# Fitting a helical minibinder to a DUF5071 surface

How can a helical binder satisfy a surface where aromatic and aliphatic side chains lie among amides and charges? Covering nonpolar groups is generally favorable, but polar groups stripped of water need new partners. This site on a DUF5071 domain-containing protein from Paenibacillaceae posed both problems.

Target sequence: MRDLIPKDKHDLDSIWRLQQHSAEEISEILPELFEWLQDINWPVANELTKVLPKYGDILIPHIEKALRSGDPQWQFSLLQYLIRELSKESSLLVRDTIQQIADNPTPSEILEEIHLLARETLQIIGKK

Starting minibinder, 76 residues: MPHLRLMREFIDLQEAVHDEATAKYNLTKEQKVYFKSKFSDKVDEYMELYKSGKASDEELVKKMEEFLKGVVKELQ

All structures and binding outcomes here are computed predictions, with no affinity measurements behind them. Each variant was made from, and compared with, the best design so far, called the reference.

## 1. I11M

I11M made the modelled interaction far stronger and was carried forward. In helix 1, Ile11 had rested against target Ile40 and Tyr81; methionine kept both and also reached Asn46, perhaps because it is longer and unbranched. Binder Pro2 and His3 gained contacts with target Glu112, while binder Glu15 lost its bonds to target Asn46 and Lys50, so the benefit may not have been purely local.

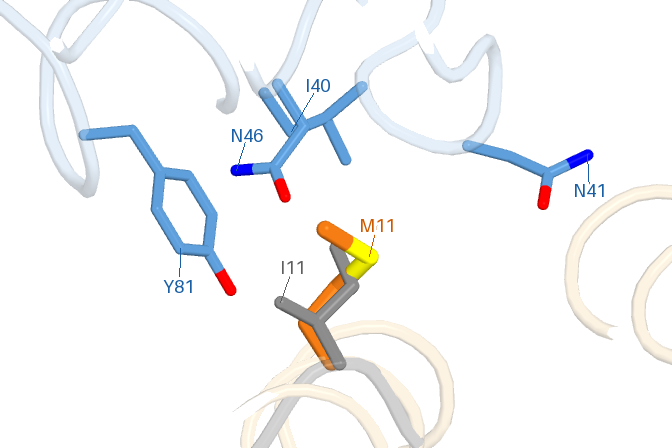
I11M, with the old side chain gray, the new one orange, and target Ile40, Asn41, Asn46 and Tyr81 blue. The close-ups each come from a single predicted structure, whose polar contacts are dashed; a bond that most other predictions lack is treated as absent in the text.

## 2. S37L

S37L ranked far worse. Ser37, in helix 2, had hydrogen-bonded to target His10, whereas leucine lay against target Leu12 and Trp16. The binder's N-terminus also lost contacts with target Glu112. New hydrophobic contact apparently could not repay these losses.

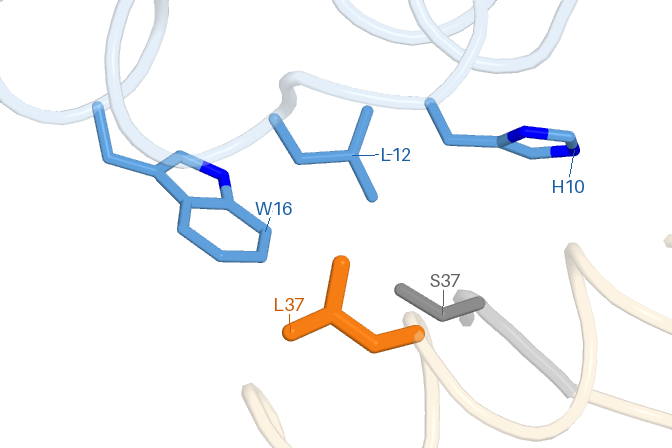
S37L near target His10, Leu12 and Trp16, with the old binder superimposed on the new pose.

## 3. V33N

With V33N, the modelled interaction became far weaker. Val33 in helix 2 had touched target Leu12 and Trp16, but asparagine retained only Trp16. A polar amide probably suited this greasy patch poorly.

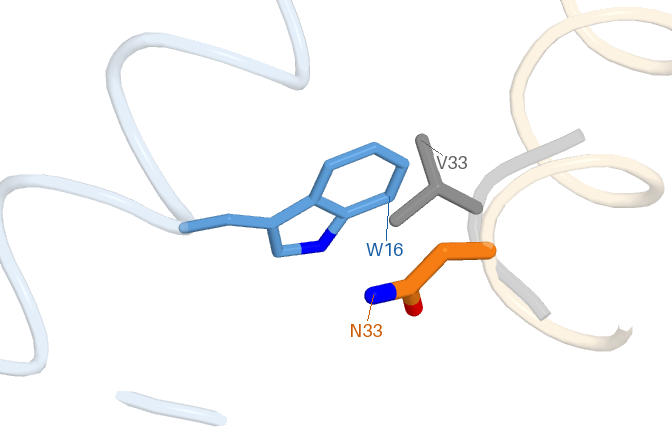
V33N beside target Trp16, with the old binder superimposed on the new pose.

## 4. V43A

V43A ranked better and became the reference. Both side chains met target Asn41 from helix 2. Binder Phe39 now reached that asparagine too, and binder Glu15 regained its salt bridge to target Lys50, although binder Met7 left target Ile40 and Phe76. A smaller residue may have let the helix settle more comfortably.

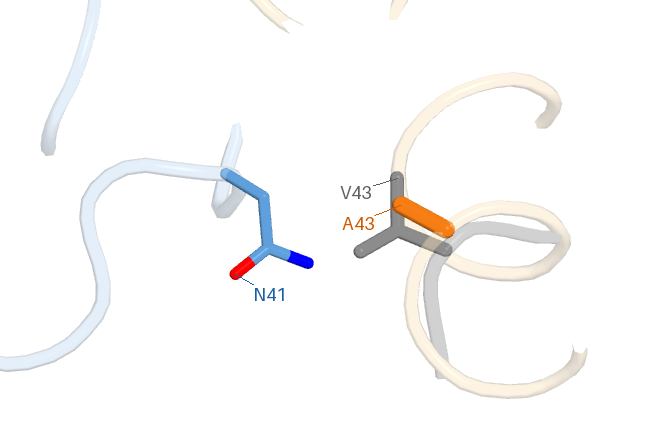
V43A beside target Asn41.

## 5. D41S

D41S weakened the modelled interaction. Asp41 in helix 2 had formed a salt bridge with target Lys9, while the shorter, neutral serine found no lasting partner. The lost charge pair was the likely cost.

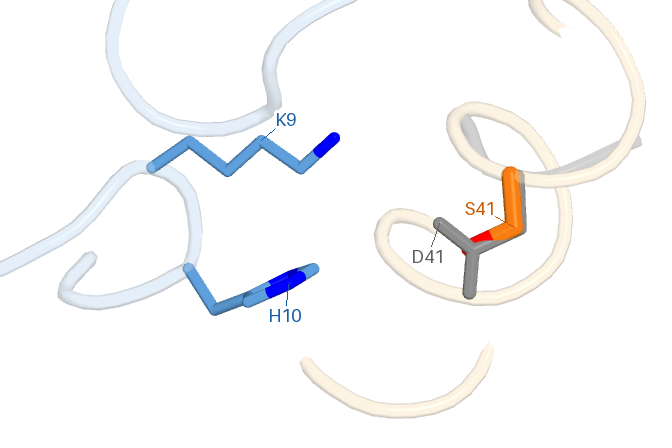
D41S near target Lys9 and His10.

## 6. E15G

The E15G variant ranked far worse. Glycine removed the salt bridge from helix 1 to target Lys50. Its flexible backbone also disfavors helices, which may have added to the penalty.

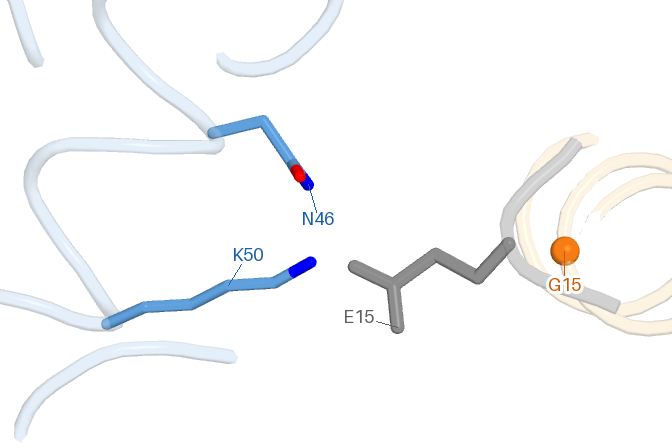
E15G near target Asn46 and Lys50.

## 7. V33M

V33M ranked far below the reference. Valine had fitted against target Leu12 and Trp16, but the variant could not be placed reliably, leaving its contacts unknown. Together with V33N, this suggested a need for compactness as well as nonpolar character.

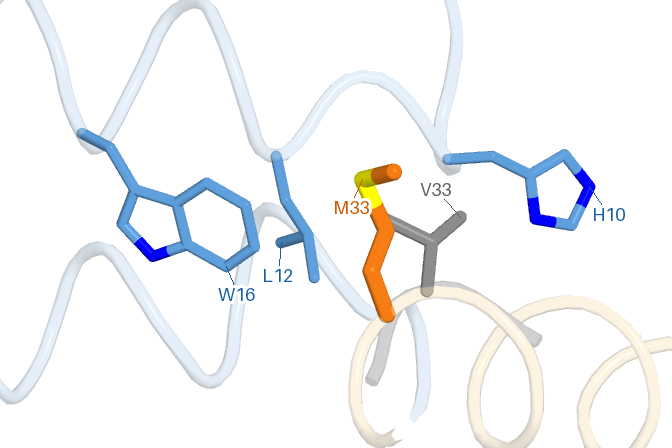
V33M near target His10, Leu12 and Trp16, with the variant overlaid on the earlier pose.

## 8. D44P

D44P left the modelled interaction far weaker. Asp44 had made a salt bridge with target Lys9 and a hydrogen bond with target Asn41; proline only grazed Asn41. Lacking a backbone NH, it may also have distorted helix 2.

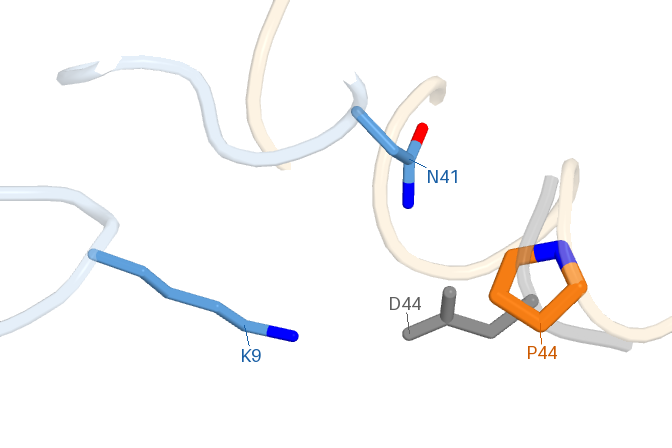
D44P near target Lys9 and Asn41.

## 9. R8W

R8W ranked worse. Tryptophan preserved this helix 1 position's packing against target Phe76 and Gln80, but lost arginine's hydrogen bond to Gln80 and salt bridge to target Glu120. Aromatic bulk seemed a poor substitute for a charged, hydrogen-bonding tip.

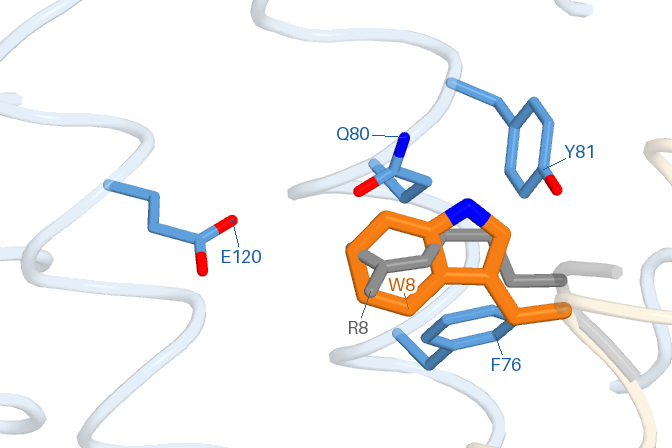
R8W among target Phe76, Gln80, Tyr81 and Glu120.

## 10. H3Q

H3Q strengthened the modelled interaction and was carried forward. At the start of helix 1, glutamine kept the backbone hydrogen bond to target Glu112 but gave up histidine's other contacts with it. The contacts did not explain the improvement.

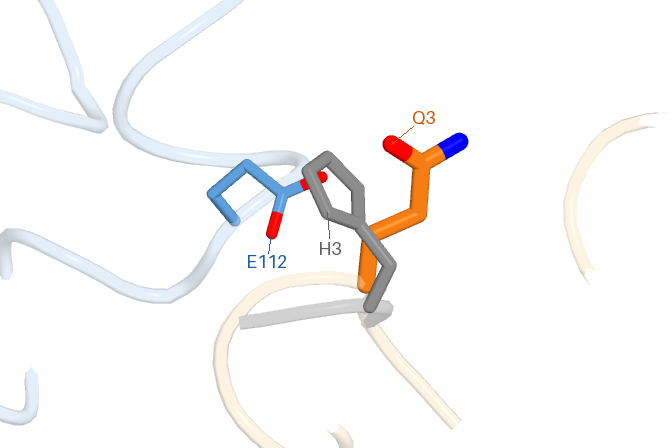
H3Q beside target Glu112.

## 11. S37H

The ranking worsened with S37H. Like serine, histidine hydrogen-bonded to target His10, and it added a bond to that residue's backbone and contact with target Pro43. However, binder Ser40 lost a hydrogen bond to target Asn41. As with leucine, extra bulk here may have disturbed the fit.

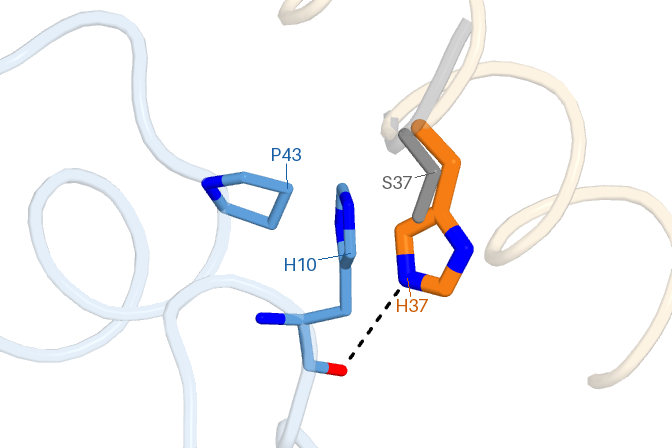
S37H near target His10 and Pro43.

## 12. R5K

R5K left the ranking essentially unchanged and was not kept. Arg5 in helix 1 had formed a salt bridge with target Glu113, which lysine scarcely reached. Either that bridge contributed little, or a nearby positive charge sufficed.

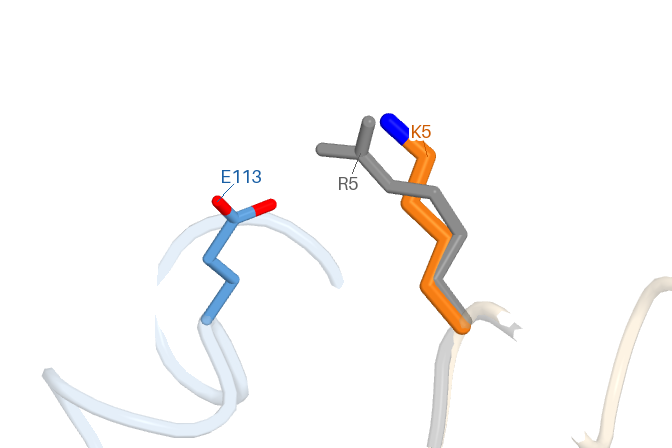
R5K beside target Glu113.

## 13. F39R

F39R ranked far worse. Phe39 in helix 2 had leaned on target Asn41, and the variant yielded no trustworthy binding arrangement. Replacing the ring with a charge might have upset either the interface or the binder's own packing.

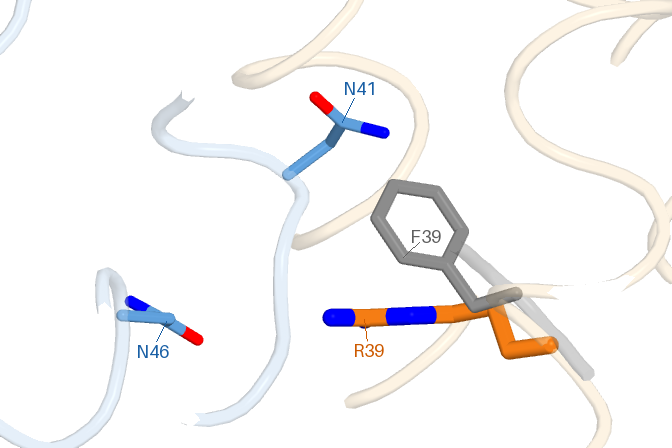
F39R near target Asn41 and Asn46, with the variant overlaid on the earlier pose.

## 14. M64L

M64L ranked about level with the reference, which stayed in place. Neither residue made sustained contact with the target from helix 3, consistent with a conservative swap away from the interface.

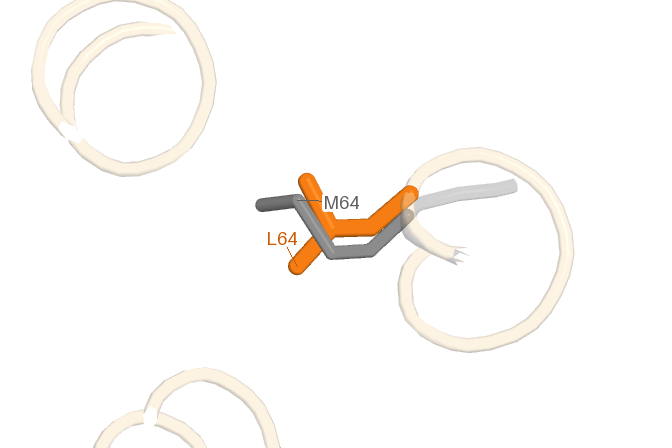
M64L, with no target residue close enough to draw.

## 15. Q3N

Q3N made little difference to the modelled interaction and was not adopted. Asparagine retained the backbone hydrogen bond to target Glu112 and added further hydrogen bonding there. As with histidine, extra contact at this position brought no evident benefit.

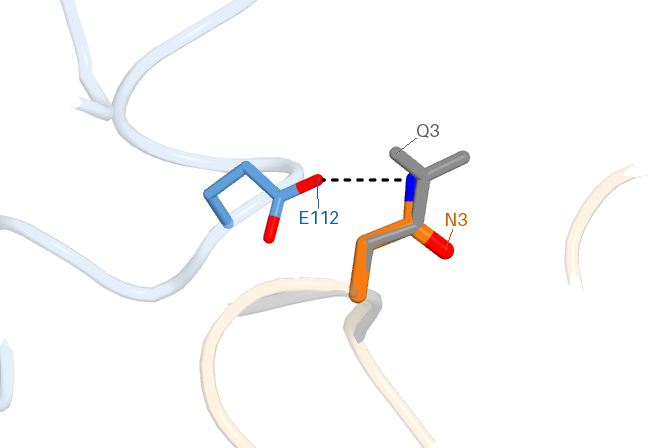
Q3N beside target Glu112.

## 16. D41P

With D41P, the modelled interaction grew far weaker. Proline traded the salt bridge with target Lys9 for contact with target His10, and contacts shifted along both interface helices. Serine had lost the same bridge at less cost, suggesting that proline also strained helix 2.

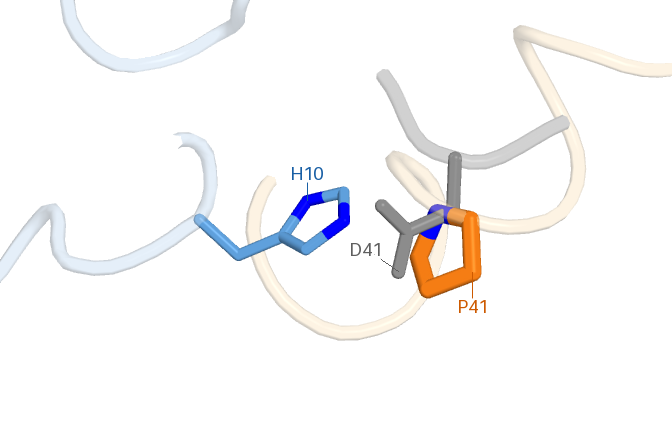
D41P beside target His10, with the old binder superimposed on the new pose.

## 17. L4I

L4I ranked worse. Early in helix 1, both isomers nestled against target Pro72, Gln73, Phe76 and Glu112, with a backbone hydrogen bond to Glu112. These unchanged partners offered no explanation. Isoleucine's β-branch may have shifted the helix, and binder Ser40 did lose a hydrogen bond to target Asn41.

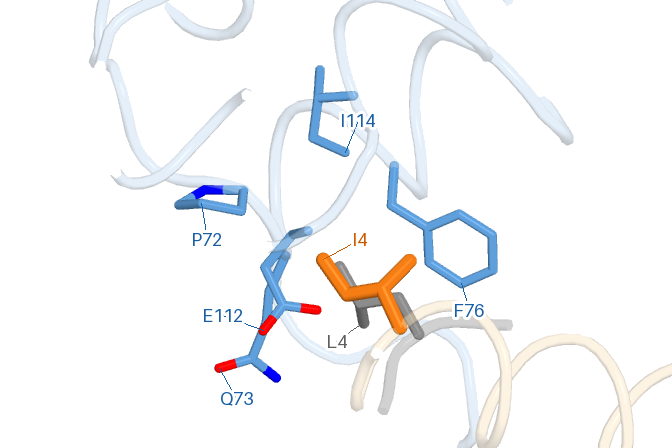
L4I among target Pro72, Gln73, Phe76, Glu112 and Ile114.

## 18. A43E

The A43E variant ranked far worse. Alanine had sat against target Asn41, but with glutamate the binder's placement was uncertain. Since alanine had also outranked valine, there was probably little room here, especially for a charge.

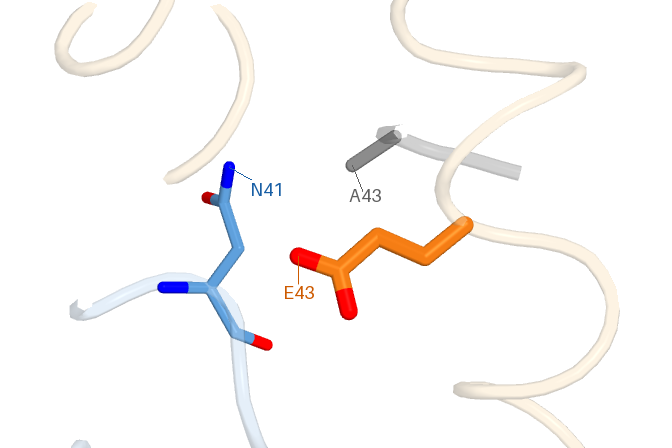
A43E beside target Asn41.

## What this target wants from a binder

The best design combined I11M, V43A and H3Q. It ranked far better than the start, and its interface was predicted with confidence.

Final sequence: MPQLRLMREFMDLQEAVHDEATAKYNLTKEQKVYFKSKFSDKADEYMELYKSGKASDEELVKKMEEFLKGVVKELQ

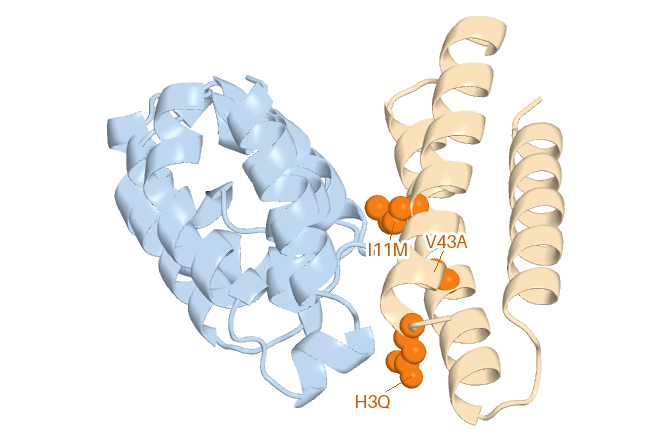
The final complex, with the target pale blue, the binder pale orange, and the side chains changed by H3Q, I11M and V43A as orange spheres.

On binder helix 1, the predictions favored leucine at position 4 against target Pro72 and Phe76, arginine at 8 beside target Gln80, and flexible, nonpolar methionine at 11 against target Ile40 and Tyr81. An amide side chain suited position 3, where the bond to target Glu112 ran through the backbone. Glutamate was preferred to glycine at 15, although its salt bridge was absent from the final model.

On helix 2, they favored compact, nonpolar Val33 against target Leu12 and Trp16, and small, polar Ser37 beside target His10. Binder Phe39, Ser40 and the small Ala43 surrounded target Asn41, though Ser40 was never varied. The acidic binder residues Asp41 and Asp44 paired with target Lys9.

The predictions disfavored proline or glycine at the helical positions tried, larger residues at binder positions 33, 37 and 43, a polar amide at 33, and the charges introduced at 39 and 43. Added contacts alone were an unreliable guide to a better ranking.